Side-chain recognition between a minibinder and an Fe-S metabolism associated domain

The surface covered by the binder on its target, an Fe-S metabolism associated domain-containing protein, was mostly helical. It joined a helix face of mixed nonpolar and charged side chains to a neighbouring patch where serine-bearing loops led into helices. Structures and outcomes alike were computed, with every verdict resting on a prediction rather than an assay.

Target sequence: MTTPTISEVQEDIIETFNFLGDWTTRYEHIIDLGKQVEDFPDELRVDKNKMEGCQSQVWIVSEMCEGKLFISATSDSAIVRGLIALLLQVYSEREPAEVLTNPPDFVKEINLSEHLSPTRSNGLAAMVSQIMQMAALEQKRIDT

Starting binder, 63 residues: QKIEFEKFSDDELKALIDIYINGEGYEYYNMPSFEEIKGLAKKMDDDDFDRLAIAYFERRRAQ

Computed backbone of the complex, before any changes:
């Protein structure tokens, strides 16, 4: 069995949301995904790991292991944890180069930003930007 | 100051979610509480919606 690529994971997300149909059902799915997010260590819920630009409290850390970027994140919002779950499915345990060359196309394809409040849409964009910055930093370390 | 979602039926909570997400809600105009629900949807913030979504989906699963 092979690990699916970022592109394949995004296609699975798009197909799932298309099947779910209406936005109430899609939101239920998002909240359910958020329940599956791994527990975030209490010792890492500190200000240095807290994201800028998110109104909800979001903590995010990453580390490189065997050439892959491992990302952990959580939030005090059930809905934001669901958004985190989607992003981690796509981007965690990836080589930095794969992350950097694969924008989150699923967000546009399912119209996710149009069905979030402006604050949550901005928070989603901020989380994507943070993940790309983490990948870029690690790629620079690889290249030097 | 917190909206008390316990007083609303499952149908009313679903309508509130739908109106908050989609902004219209004309399919609910025959609901007796429609004007109250529509007014709440306009007032709710992100924290209110988190509580609403949890209350609705958890209540439905408990049945």
């Amino acid at each position: 069995m092979t690990t699916p690529t970022i592109s394949e994971v995004q296609e699975d997300i798009i197909e799932t949301f298309n099947f779910l149909g209406d936005w109430t059902t899609r939101y239920e799915h998002i909240i359910d995904l958020g329940k599956q997010v791994e527990d975030f260590p209490d010792e890492l819920r500190v200000d240095k790991n807290k994201m800028e630009g998110c109104q909800s409290q979001v903590w995010i850390v990453s580390e490189m292991c065997e050439g892959k970027l491992f990302i952990s994140a959580t939030s005090d919002s059930a809905i934001v944890r669901g958004l985190i779950a989607l992003l981690l499915q796509v981007y965690s345990e990836r080589e930095p180069a794969e992350v950097l060359t694969n924008p989150p196309d699923f967000v546009k394809e399912i119209n996710l930003s149009e069905h979030l409040s402006p604050t949550r849409s901005n928070g989603l964009a901020a989380m994507v930007s943070q993940i790309m910055q983490m990948a870029a930093l690690e790629q620079k370390r690889i290249d030097t | 100051q917190k909206i008390e979602f316990e007083k609303f039926s499952d149908d009313e909570l679903k309508a509130l979610i739908d109106i908050y997400i989609n902004g219209e809600g004309y399919e609910y105009y025959n609901m007796p509480s429609f004007e109250e629900i529509k007014g709440l949807a306009k007032k709710m913030d992100d924290d209110d919606f988190d509580r609403l979504a949890i209350a609705y989906f958890e209540r439905r699963r408990a049945q």

From the binder's first helix, I17 and D18 met target T24, while I21 lay against target W23, Y27 and H115. Its third helix stretched from target S117 and R120, past S77, A78 and I79, to E28, D32 and K35. Each trial mutated the best design so far, called the parent sequence, and was compared with it.

1. D50E lengthened a third-helix aspartate that hydrogen-bonded to target S77 and formed a salt bridge with R120. What it did, in the prediction, was boost binding, and the variant became the parent sequence. The glutamate kept both partners and reached target A78 and I79, touching them and hydrogen-bonding to their backbone. The extra methylene probably brought the carboxylate to the free amide groups at the start of that helix, outweighing the lost contacts of binder I54 with target A78 and binder E58 with target K35.

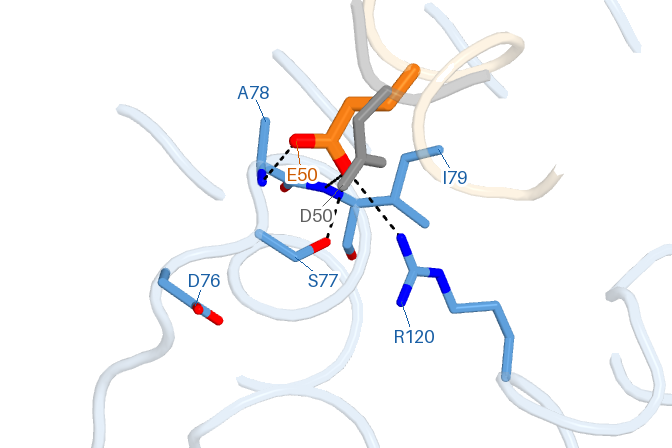
D50E is shown with the old side chain gray, the new one orange, and target D76, S77, A78, I79 and R120 blue. Dashes in these pictures mark polar contacts in a single prediction; the text follows the consensus of the predictions, so the two can differ.

2. F57R replaced a third-helix ring that rested against target T24, Y27, E28 and I31. The sequence containing it was predicted to bind far more loosely and was discarded. Arginine kept target E28 and I31, touched K35 and paired with D32, but left T24 and Y27. Binder R61 also lost its salt bridge to target E28. New contacts elsewhere, including a salt bridge from binder K14 to target D22, apparently could not replace the ring's broad nonpolar cover.

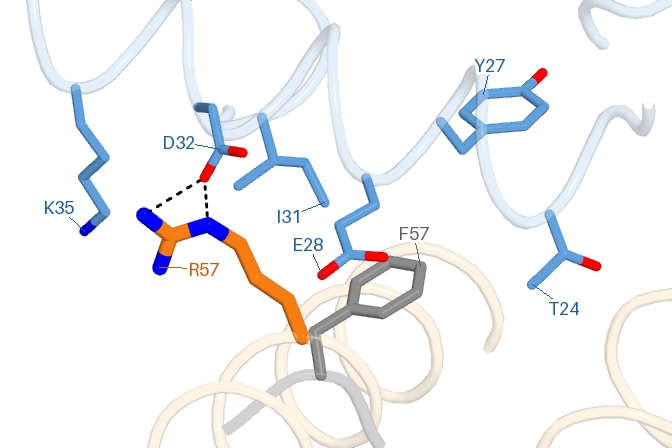
F57R is shown with target T24, Y27, E28, I31, D32 and K35.

3. E24H/D45N changed two binder loop residues that had no lasting contact with the target. With these engineered in, the binder was predicted to be an essentially unchanged partner, and the parent sequence stayed. Neither new residue engaged the target, suggesting that these two charges mattered little.

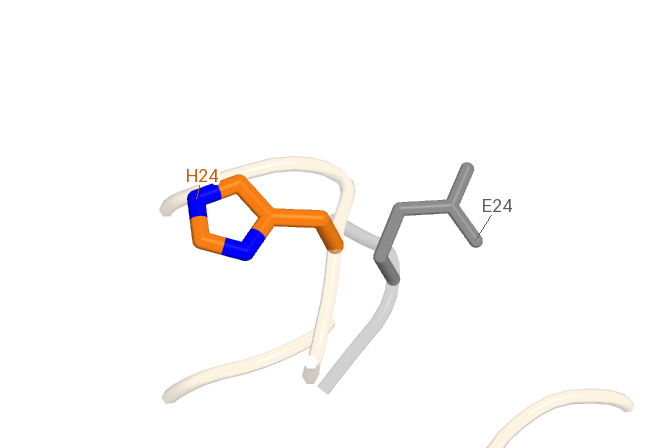
Binder mutation E24H is shown, with no target residue near enough to draw.

4. E50K/F57H reversed the charge beside target S77, A78, I79 and R120 and altered the ring lying on target Y27 and I31. When they were introduced, the modelled complex was far weaker, and both were dropped. The binder could not be placed reliably. Lysine may have repelled target R120, and histidine offered less nonpolar surface, but their effects were not separable.

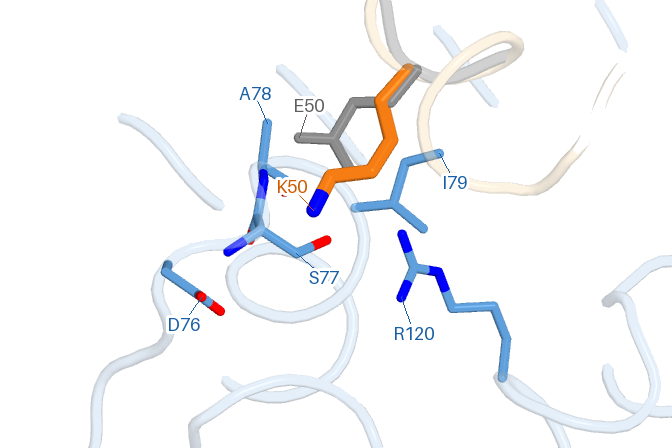
E50K is laid onto the earlier design's pose beside target D76, S77, A78, I79 and R120.

5. L13M altered a first-helix leucine that made no regular contact with the target. Its computed effect was to reduce binding sharply, so leucine was retained. The binding arrangement became uncertain, which interface contacts did not explain; the binder's internal packing may have been disturbed.

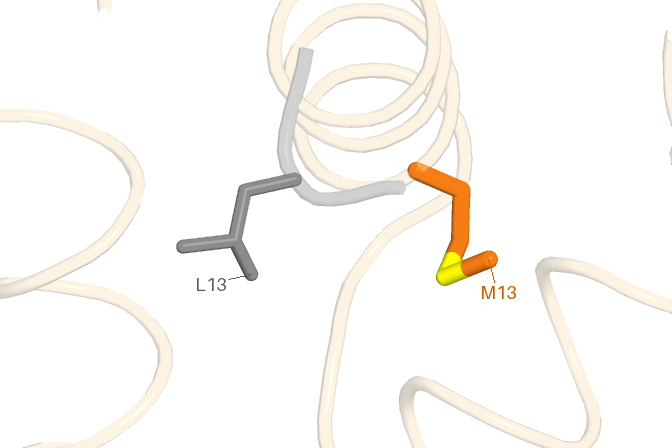
L13M is laid onto the earlier design's pose, with no target residue within drawing range.

6. E50L/F57Y exchanged the carboxylate bonded to target S77, A78, I79 and R120 for hydrocarbon and added a hydroxyl to the ring against target Y27 and I31. This sequence was predicted to bind far more loosely and was set aside. No dependable arrangement emerged. Leucine could not supply glutamate's polar bonds, a plausible cause, although tyrosine's share remained unknown.

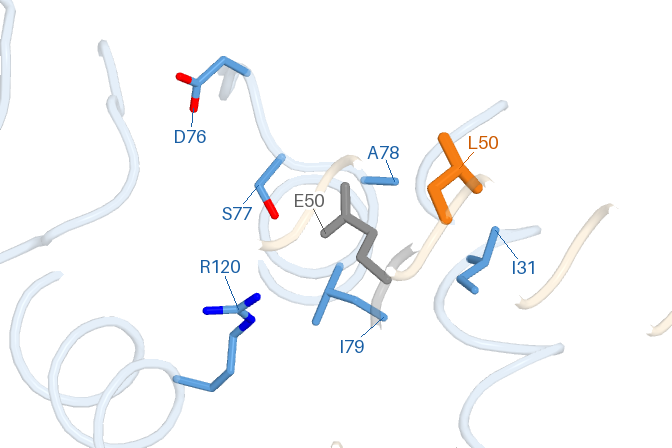
E50L is shown with target I31, D76, S77, A78, I79 and R120.

7. D46H/E50L replaced the aspartate that hydrogen-bonded to target S117 and touched R120, along with the glutamate that bridged target S77 and R120. The resulting binder was predicted to be a far looser partner and was not kept. Its position on the target was unresolved, perhaps because both acidic groups beside target R120 were gone.

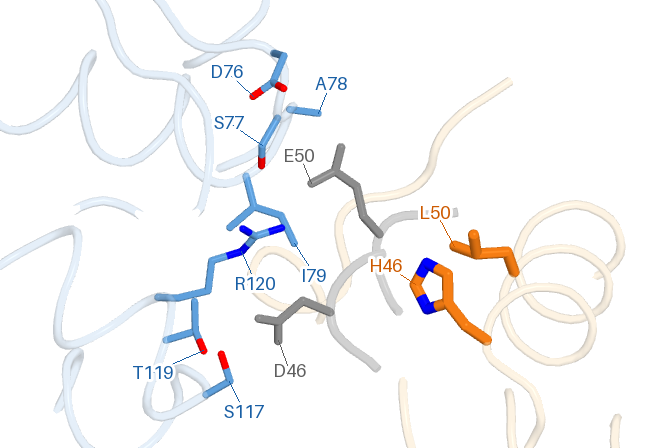
D46H/E50L is laid onto the earlier design's pose near target S77, A78, I79, S117 and R120.

8. F49L/F57I put aliphatic side chains in place of two rings, the first touching target Y27 and I79, the second target T24, Y27, E28 and I31. With both introduced, the computed complex was far weaker, and the rings were retained. The model found no trustworthy fit. Hydrophobicity alone seemed insufficient, with size or flatness mattering at one or both positions.

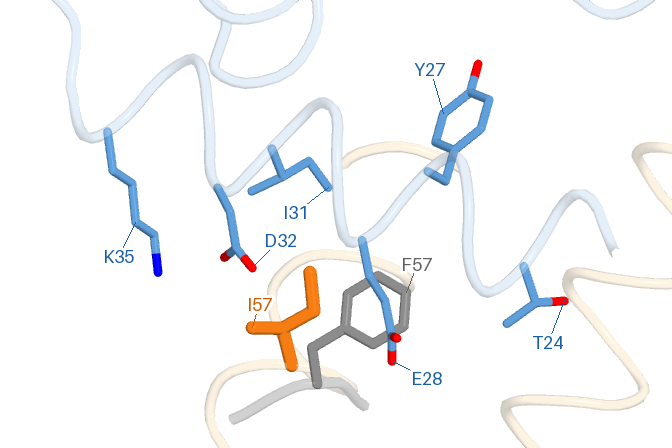
F57I is shown with target T24, Y27, E28, I31, D32 and K35.

9. D46A/Y56Q changed the aspartate beside target S117 and R120 and a tyrosine that only grazed target T24. What the pair did was greatly reduce predicted binding, and it was rejected. The geometry of the complex was left in doubt. Alanine's inability to hydrogen-bond to target S117 offered one explanation, but the tyrosine might also have supported the binder's fold.

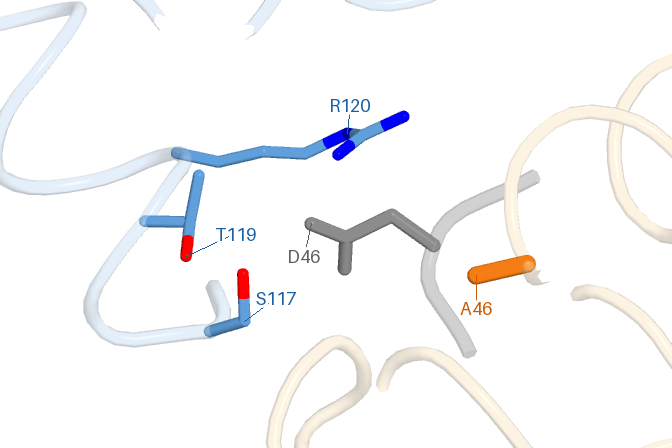
D46A is shown with target S117, T119 and R120.

10. Q1N/L16M altered the binder's first residue and a first-helix leucine, neither in sustained contact with the target. The sequence containing them was predicted to bind more tightly and became the parent sequence. Neither replacement engaged the target, and binder K14 ceased touching target T24. The contacts did not explain the gain.

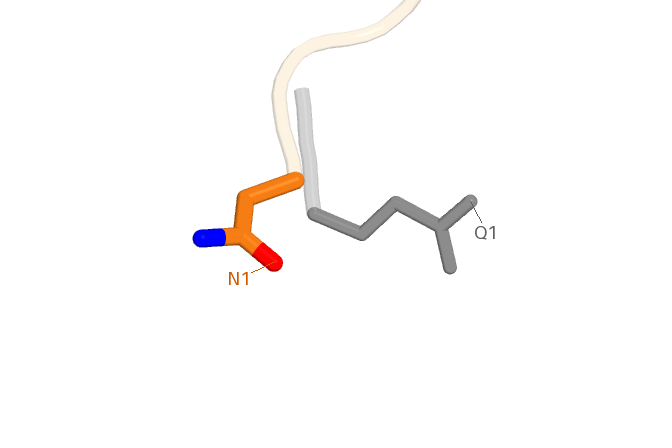
Q1N is shown, with no target residue close enough to appear.

11. E35K reversed a charge on the binder's second helix, at a position lacking a regular target partner. So engineered, the binder was expected to hold about as tightly as before, and the mutation was not adopted. The lysine likewise found no partner, which probably accounted for the indifference.

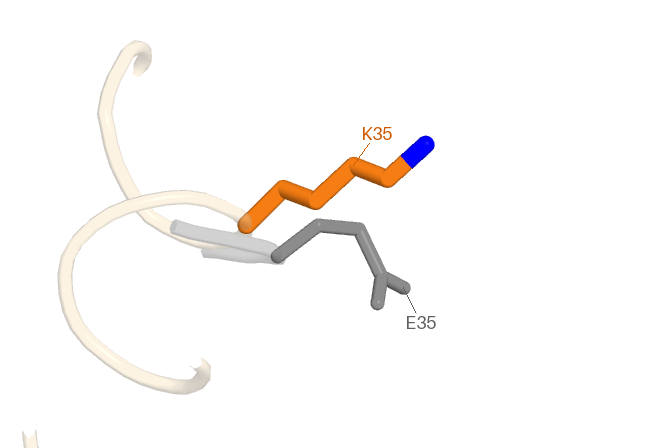
Binder mutation E35K is shown, with no target residue within drawing range.

12. E50D shortened the glutamate that engaged target S77, R120 and the backbone of A78 and I79. When it was introduced, the predicted complex was weaker, so glutamate stayed. Aspartate kept its bonds to target S77 and R120 and still touched I79, but lost the backbone hydrogen bonds. Since charge was unchanged, reach was the likely difference.

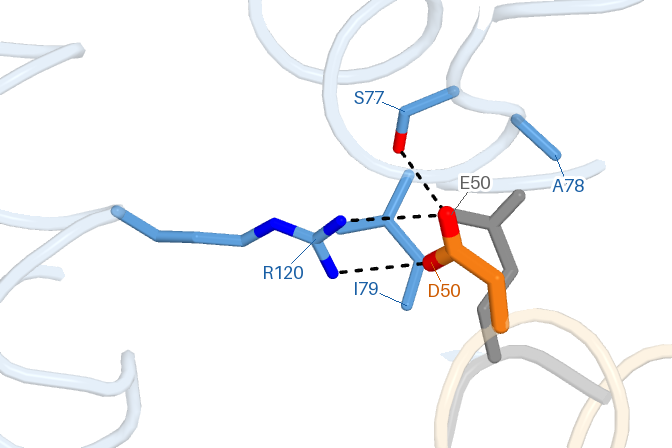
E50D is shown with target S77, A78, I79 and R120.

13. K38E/E50D combined a charge reversal on the second helix, outside the interface, with the same shortening beside target S77, A78, I79 and R120. The modelled effect was to reduce binding, and neither was kept. Binder E38 made no lasting contact, while D50 held target S77 and R120 but lost A78 and I79. Given trial 12, the shortening probably sufficed to explain the decline.

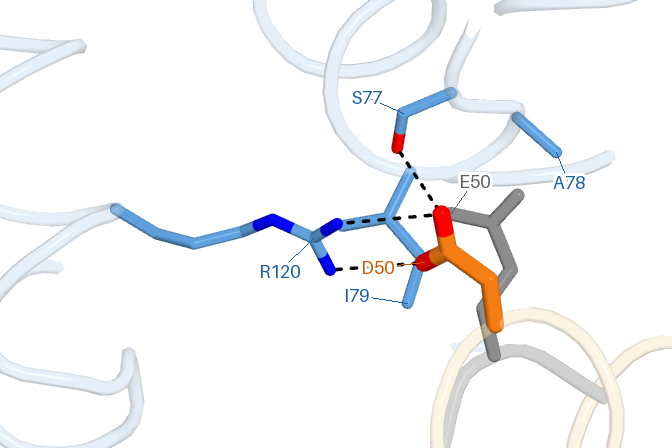
The E50D mutation of this pair is shown with target S77, A78, I79 and R120.

14. A53K put a long, charged side chain at a third-helix position that lightly brushed target I31. This sequence was computed to bind far more loosely, and alanine remained. No reliable placement was found. Lying between binder F49 and F57 on the same helical face, the lysine probably crowded a nonpolar part of the interface.

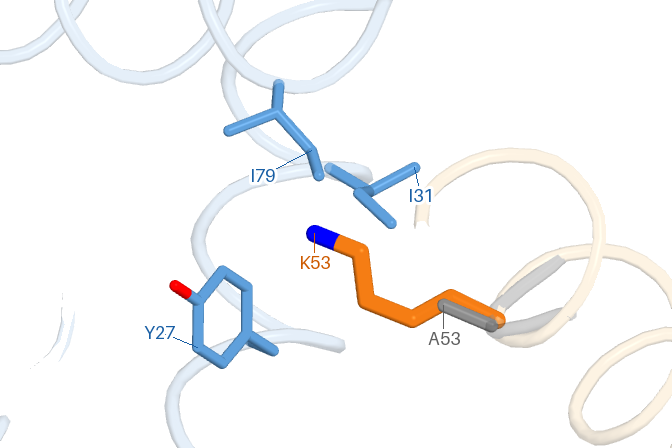
A53K is laid onto the earlier design's pose beside target Y27, I31 and I79.

15. E4D/A55L changed a loop glutamate and a third-helix alanine, neither of which consistently touched the target. With them built in, the binder was predicted to be a tighter partner and became the parent sequence. Both new residues stayed out of the interface, so contacts gave no explanation. Leucine might have steadied the fold, but neither mutation was tried alone.

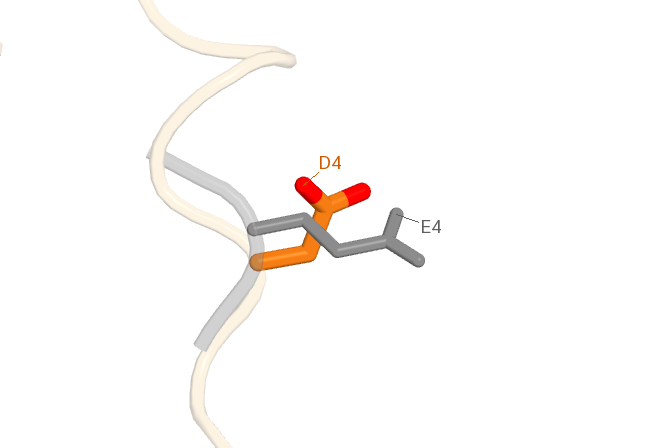
E4D is shown, with no target residue near enough to draw.

16. I37L/K43S altered two second-helix residues without persistent target contacts. When they were introduced, the modelled complex was hardly different, and the parent sequence stood. The replacements also stayed clear of the target, consistent with this helix having little direct role.

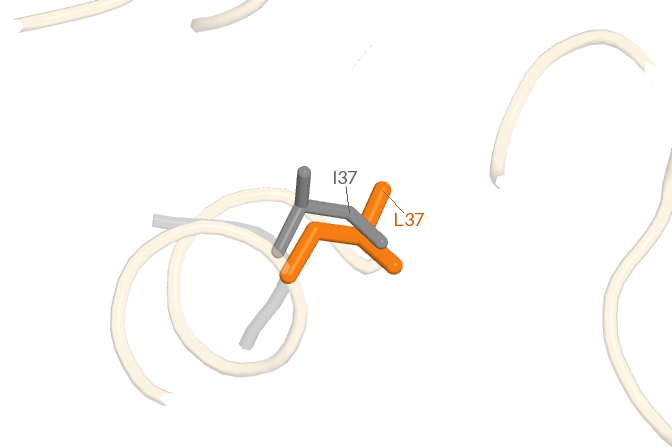
I37L is shown, with no target residue close enough to appear.

The best design overall came from trial 15 and carried Q1N/E4D/L16M/D50E/A55L. Its predicted binding was far better than that of the starting binder, and its interface was modelled with confidence.

Final sequence: NKIDFEKFSDDELKAMIDIYINGEGYEYYNMPSFEEIKGLAKKMDDDDFERLAILYFERRRAQ

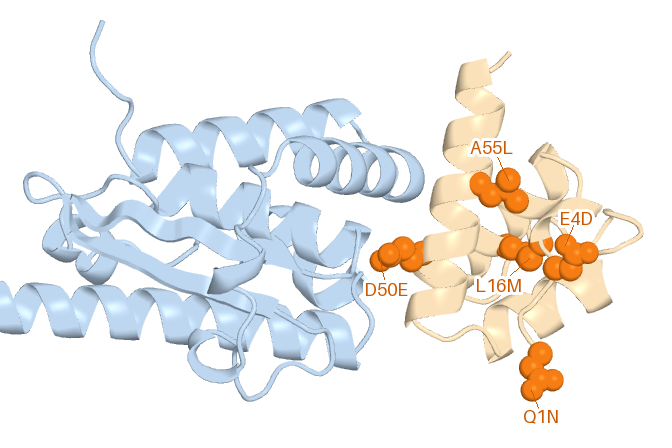
The whole final complex is shown with the target pale blue, the binder pale orange, and side chains that differ from the start as orange spheres.

The predictions favored an interface carried mainly by the binder's third helix. Position 50 was best as glutamate, long enough to reach the backbone of target A78 and I79 while holding S77 and R120. Phenylalanine at 57 covered the target helix around Y27 and I31, with a small alanine nearby at 53. Binder F49, against target Y27 and I79, and binder D46, bonded to target S117, also seemed worth keeping, though each was mutated only alongside another residue. Binder I17, D18 and I21 covered target W23, T24 and Y27, and binder R60 and R61 met the acidic patch of target E28 and D32, but these positions went untested. The predictions argued against a shorter, nonpolar or positive side chain at 50, arginine at 57, lysine at 53 and, away from the interface, methionine in place of binder L13.